Researcher: An arginine on a target loop meets the binder through both its side chain and its backbone. The target is a DUF3227 domain-containing protein from a Thermoproteota archaeon.

Target sequence: MNEQEFHPDPEKLDFFLRQVVRPLGPGLMALMIRHLKKEFKDMNWIQVLLEHPSKFYELLSISLGGDERADLFIKMISAYLLTEFRVYFDAEELIASLRSGSKNYVKKFFMEVLKAMGEIRVVKL

Starting minibinder: MIKKIDDDDDELFKAREELLTLQNKLSISVLKNLSKEYPEEEVKKVVREYRRENLEYHKKKFENIAKEGKPSDELKKAMKEFLKFLEKN

Backbone model:
Amino acid sequence: MNEQEFHPDPEKLDFFLRQVVRPLGPGLMALMIRHLKKEFKDMNWIQVLLEHPSKFYELLSISLGGDERADLFIKMISAYLLTEFRVYFDAEELIASLRSGSKNYVKKFFMEVLKAMGEIRVVKL
Amino acid sequence: MIKKIDDDDDELFKAREELLTLQNKLSISVLKNLSKEYPEEEVKKVVREYRRENLEYHKKKFENIAKEGKPSDELKKAMKEFLKFLEKN
């Protein structure tokens, strides 16, 4: 089996961000996206997630005002992905992987999410 | 563990409950946190728009969950706090 190198499409990464904050509604979604981009500055926050997952968690926690809010956000993403895209993630495992800096699990998570988003769109038509 | 779920209604029902619970909790928490960093008028506009566009949506989602099963005590509490927050602000 060839080792696959993950090269996320920038448009799919931005689409993912917009989908996971979408449950907060259009006004709060827009403010939240702007706030996250402010805290990540010029960095691509998805690229930070994939290459520096513990740094991503730290910045997320700062942006949301603490680890508890960051954990709630990740749990909301997990519930959103299951209800909308039928993809299950153990939120505690994802939180632990982010905090520990485990790149392999985070990359697998992101690959499966992107795959499911394409499949679910086709089926829903 | 990462896996694709088939059409198991019990797991989807639990996930729908959890999503609404977390949406309500996180929305309040995020809005309170962001109000410290953004102009009061901008935050007030976001709250008014959120109330106008999401109050009925969230109530409808709760009603649908209640028709399909028994809402958890945690969801009921989260909905009550969310509605109270929106009425107050």

Modeller: That is target Arg86. The binder's N-terminal loop runs alongside it, while two binder helices cover a largely hydrophobic surface. All structures and binding changes here are computational predictions, not observations.

Researcher: Would swapping the starting design for p.Asn54Gln improve predicted binding?

Modeller: Yes, an improvement, and it becomes the template, our running best. Asn54, in helix 2, only grazes target Gly25. Glutamine packs against both Leu24 and Gly25, so its extra methylene probably supplies useful reach.

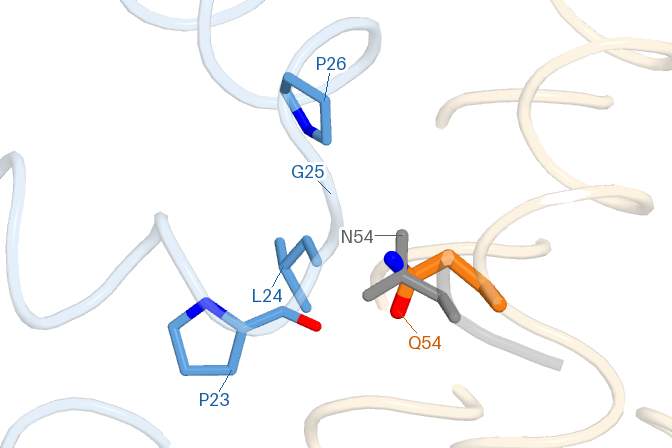
p.Asn54Gln near target Pro23 to Pro26, with the old side chain gray, the new orange and the target blue. Each close-up shows one of several predicted models, with close polar atoms joined by dashes; the text follows the consensus of the predictions, so the two can differ.

Researcher: Which way does predicted binding move with p.Glu53Lys?

Modeller: Sharply downward, so the template stays. Glu53, in helix 2, rests against target Pro26, whereas lysine finds no stable contact. Charge reversal may matter, although the glutamate has no salt bridge to the target to lose.

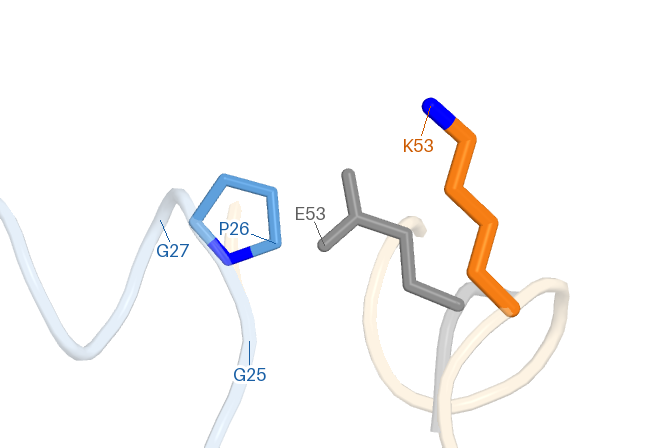
p.Glu53Lys beside target Gly25, Pro26 and Gly27.

Researcher: Is p.Ile2Val a poorer binder in the model?

Modeller: No, an equivalent one, and it is not kept. Ile2, in the N-terminal loop, packs against target Phe89, Tyr105, Lys108 and Glu112. The shorter valine holds none of these, suggesting that this packing contributes little.

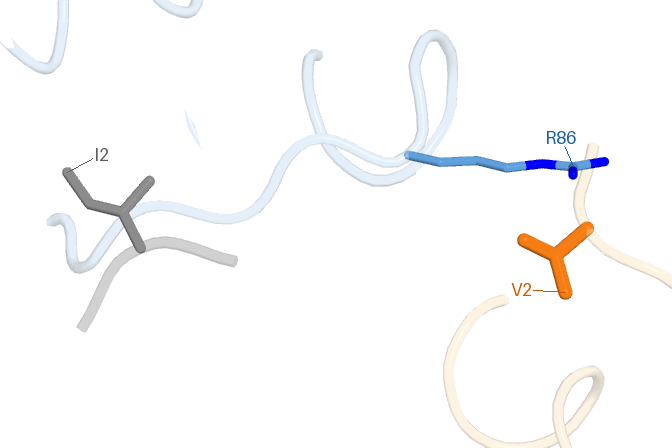
p.Ile2Val with target Arg86, the old binder overlaid on the new pose.

Researcher: Up, down or flat for p.Tyr50Phe?

Modeller: Predicted binding is up, making this the template. Both rings pack from helix 2 against target Leu28, so contacts do not explain the gain. Plausibly, dropping the hydroxyl spares a polar group a greasy environment.

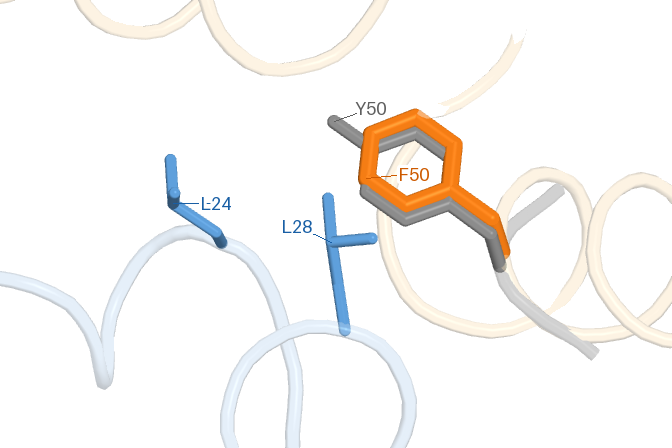
p.Tyr50Phe beside target Leu24 and Leu28.

Researcher: What happens to binding with p.Val30Ile?

Modeller: It is predicted to stay put, and we keep valine. This helix 1 position trades target Leu28 for Met32, while binder Val46 loses target Leu31. The extra carbon seems merely to redistribute hydrophobic packing.

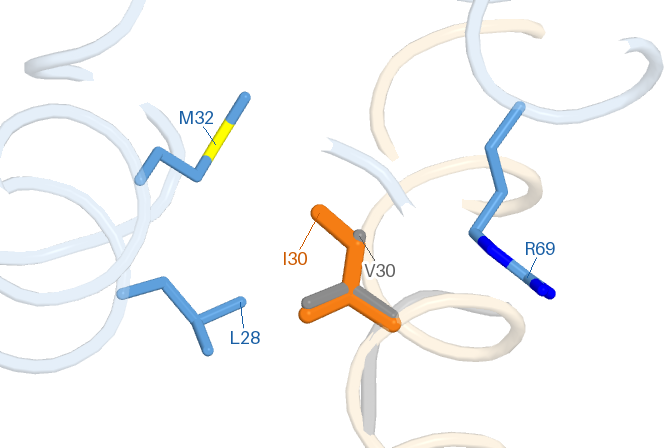
p.Val30Ile with target Leu28, Met32 and Arg69.

Researcher: Is p.Arg16Lys expected to enhance or reduce affinity?

Modeller: It is expected to reduce it, so arginine stays. Both positively charged side chains only brush target Thr83 from helix 1. Binder Ile5 loses its packing on target Arg86, but nothing local explains the decline.

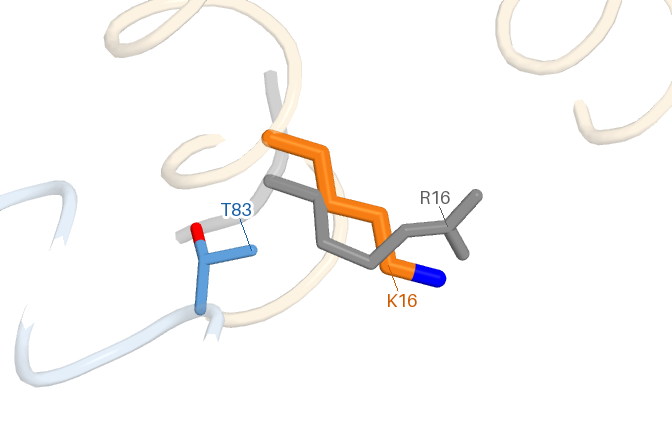
p.Arg16Lys beside target Thr83.

Researcher: Would p.Glu53Lys improve the template now that it carries Phe50?

Modeller: No, a predicted setback, though milder than before, and Glu53 stays. This time lysine preserves the contact with target Pro26, and binder Glu42 gains a salt bridge to target Arg34. Losing Pro26 therefore cannot explain both trials. Charge reversal is common to them, but remains an inferred cause.

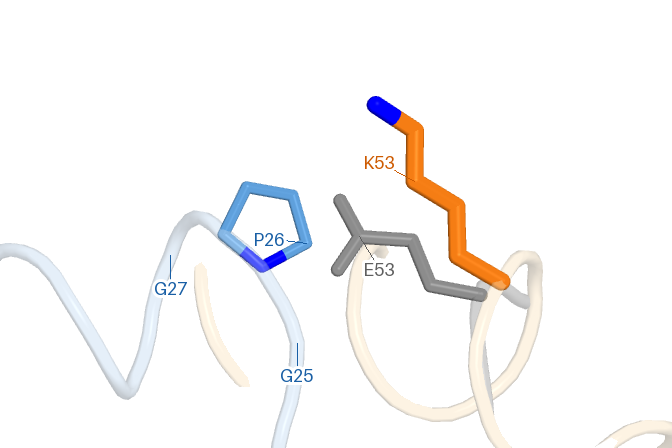
p.Glu53Lys with target Gly25, Pro26 and Gly27.

Researcher: In which direction does p.Lys4Asp shift binding?

Modeller: Neither, by prediction, so the template stands. Lys4, in the N-terminal loop, lies against target Val87, while aspartate has no lasting partner. Binder Met1 and Ile2 shed contacts too, again suggesting a forgiving tip.

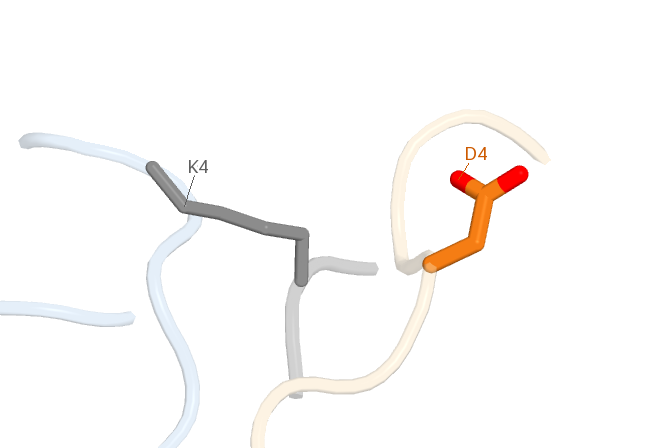
p.Lys4Asp with the old binder overlaid on the new pose and no target residue near enough to draw.

Researcher: Is p.Asn33Gly expected to bind more poorly than the template?

Modeller: Yes, much more poorly, and it is dropped. Asn33, in helix 1, hydrogen-bonds to and packs against target Arg69, which glycine hardly reaches. Binder Leu26 also loses target Leu72. Glycine probably leaves a gap and may loosen the helix.

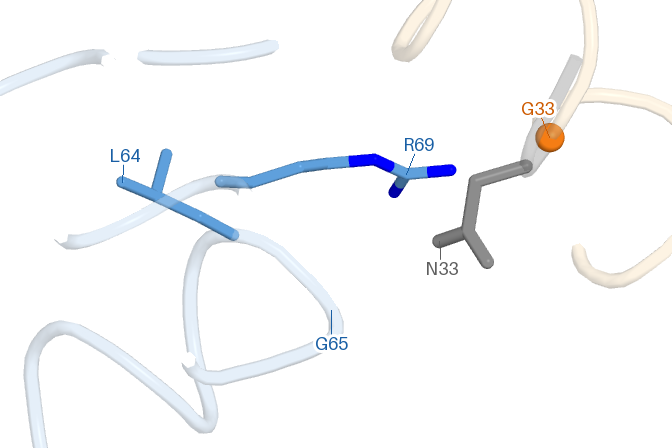
p.Asn33Gly near target Leu64, Gly65 and Arg69.

Researcher: Does p.Lys25Arg send predicted binding up, down or nowhere?

Modeller: It is flat, and lysine stays. Lys25, in helix 1, packs against target Leu72, whereas arginine only skims it. The charge is preserved, and that packing appears dispensable.

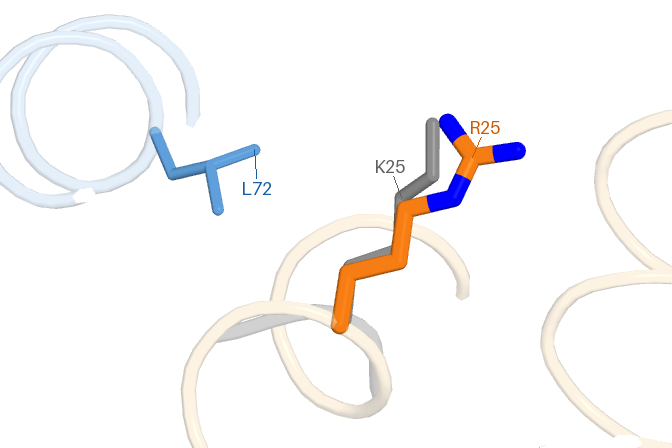
p.Lys25Arg beside target Leu72.

Researcher: What becomes of binding with p.Lys4Arg?

Modeller: It likely holds level in the model, leaving the template unchanged. Packing on target Val87 gives way to a hydrogen bond with the backbone of target Phe85. Since lysine, aspartate and arginine fare alike, charge seems unimportant here.

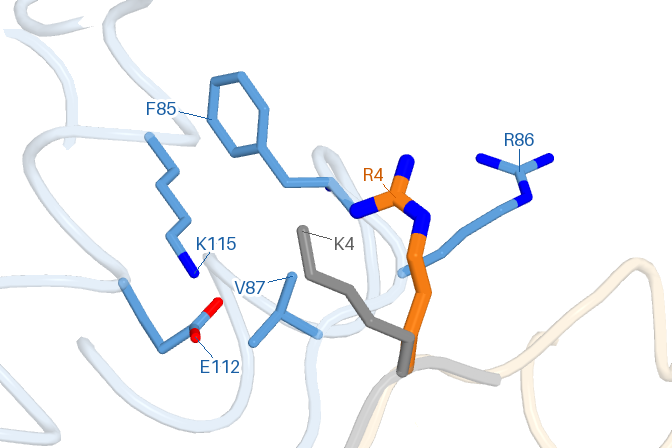
p.Lys4Arg with target Phe85, Arg86, Val87, Glu112 and Lys115.

Researcher: Should we expect p.Ala15Gln to raise or lower affinity?

Modeller: Expect it to be much lower, so alanine stays. Ala15, in helix 1, packs against target Leu82, and its backbone hydrogen-bonds to target Thr83. Glutamine keeps only the packing, and binder Glu18 loses target Ala79. The bulkier side chain probably pushes the helix away.

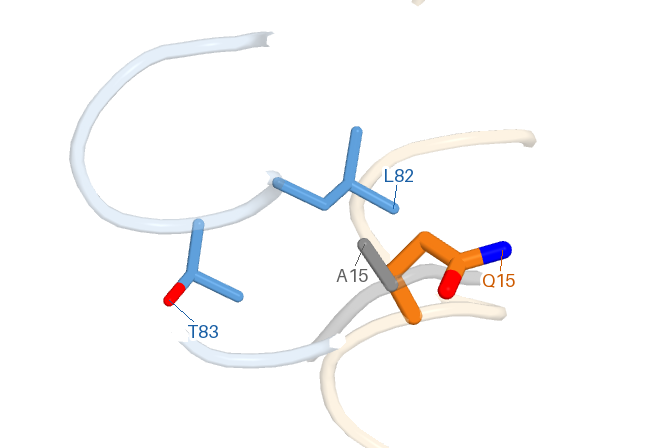
p.Ala15Gln beside target Leu82 and Thr83.

Researcher: Would p.Asn33Gln improve on the template?

Modeller: Yes, a predicted improvement, and it becomes the template. Glutamine gives up asparagine's contacts with target Arg69 and packs against Leu31, Ser63, Leu64 and Gly65. Binder Met1 also rearranges. Considering the glycine trial, filling this space seems more important than the Arg69 hydrogen bond itself.

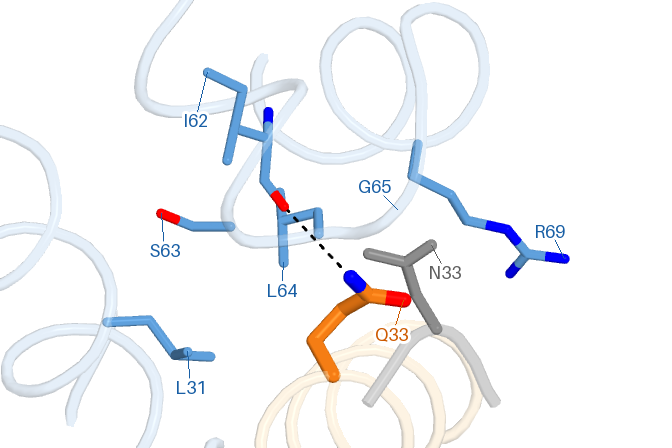
p.Asn33Gln with target Leu31, Ile62 to Gly65, and Arg69.

Researcher: Which way does p.Arg16Lys move binding on this template?

Modeller: No shift is predicted, and arginine remains. Arg16 now packs against target Thr83, which lysine only grazes, and binder Leu12 loses target Leu82. The earlier penalty does not recur, so any preference for arginine is uncertain or depends on context.

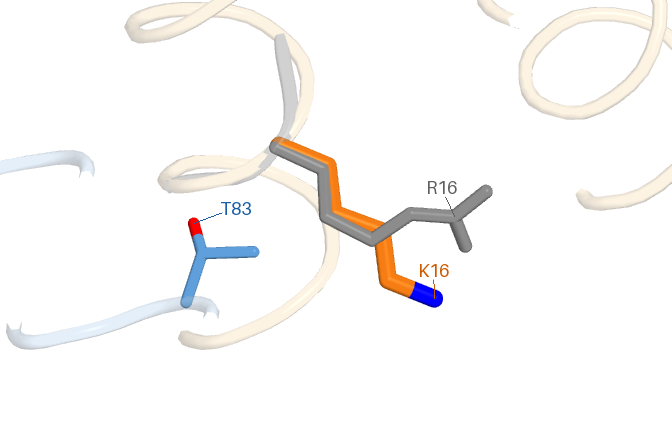
p.Arg16Lys next to target Thr83.

Researcher: Is p.Tyr38Phe a weaker binder in the prediction?

Modeller: No, a comparable one, and tyrosine stays. Tyr38, in the loop after helix 1, packs against target Arg34. Phenylalanine adds Ala30 and Leu31, showing that more contacts need not make a better design.

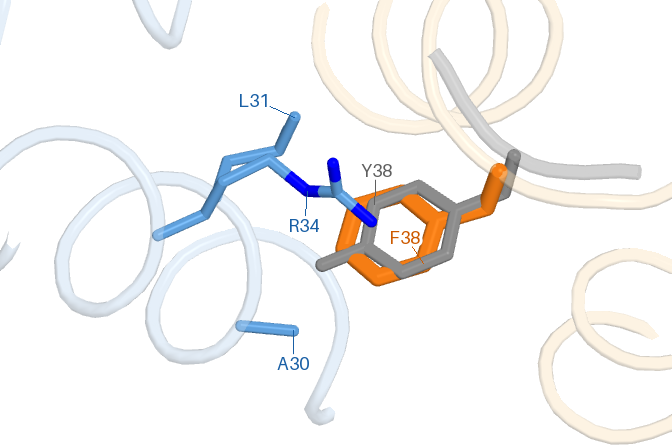
p.Tyr38Phe with target Ala30, Leu31 and Arg34.

Researcher: Up, down or flat with p.Tyr57Phe?

Modeller: Flat, as modelled, so the template is unchanged. Either ring packs from helix 2 against target Pro23. Aromatic rings suit proline, and the hydroxyl appears neither to help nor to hinder.

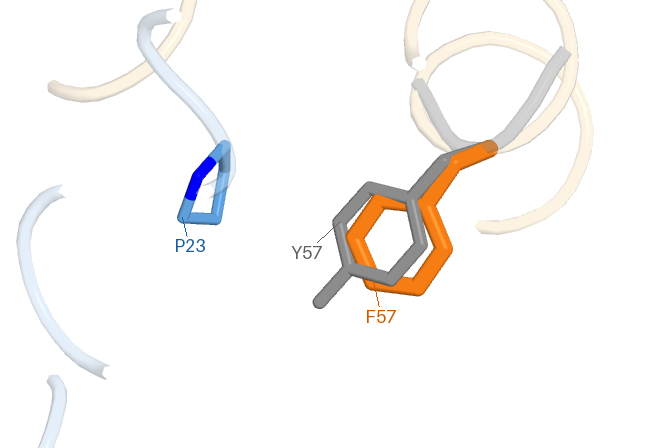
p.Tyr57Phe beside target Pro23.

Researcher: What does p.Leu12Val do to binding?

Modeller: It is predicted to stay put, and we keep leucine. Leu12, early in helix 1, touches target Leu82 and Arg86, while the shorter valine reaches only Arg86. Binder Asp7 loses its salt bridge to Arg86, perhaps offset by a new hydrogen bond from the binder's Arg16 backbone to target Thr83.

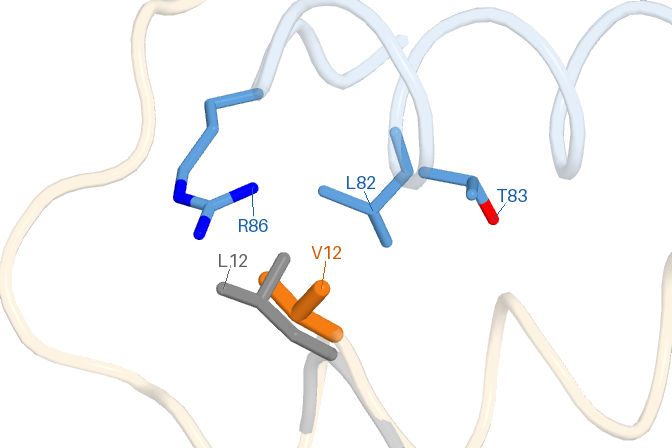
p.Leu12Val with target Leu82, Thr83 and Arg86.

Researcher: Is p.Leu26Glu expected to enhance or reduce affinity?

Modeller: It is expected to reduce it greatly, so leucine stays. From the middle of helix 1, Leu26 nestles among target Leu24, Leu64, Arg69, Leu72, Phe73 and Met76. Glutamate retains only Leu24. Burying a carboxylate in this mostly nonpolar pocket is probably too costly, even with Arg69 nearby.

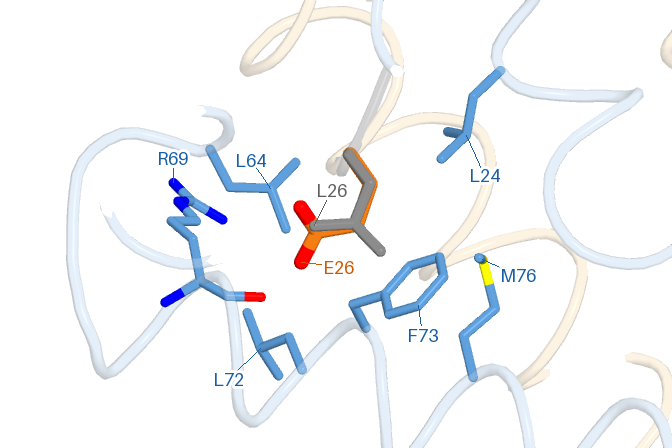
p.Leu26Glu with target Leu24, Leu64, Arg69, Leu72, Phe73 and Met76.

Researcher: Which design is best overall?

Modeller: The one carrying p.Asn33Gln + p.Tyr50Phe + p.Asn54Gln. It is predicted to bind far better than the start, with a confidently modelled interface.

Final sequence: MIKKIDDDDDELFKAREELLTLQNKLSISVLKQLSKEYPEEEVKKVVREFRREQLEYHKKKFENIAKEGKPSDELKKAMKEFLKFLEKN

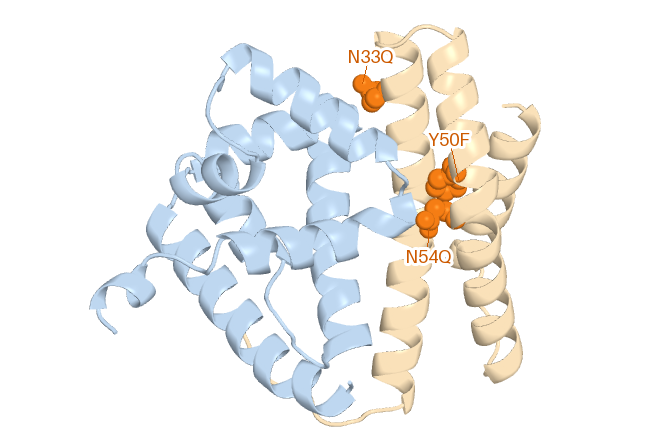
The final complex, with the target pale blue, the binder pale orange and the substituted side chains as orange spheres.

Researcher: What does this target want from a binder?

Modeller: The predictions favor a hydrophobic helix 1 face, with binder Leu26 in the pocket around target Phe73 and Met76. Binder Leu19 and Leu22 extend that face, though neither is varied here. Position 15 suits a small residue against target Leu82 and Thr83, and position 33 a glutamine reaching target Ser63 to Gly65.

On helix 2, they favor phenylalanine at 50 and glutamine at 54 beside target Pro23 to Gly25, with glutamate retained at 53. The N-terminal loop makes backbone hydrogen bonds to target Arg86 and Tyr88, but tolerates the side-chain changes tried at 2 and 4.

The predictions argue against a buried charge at 26, bulk at 15, glycine at 33 and lysine at 53.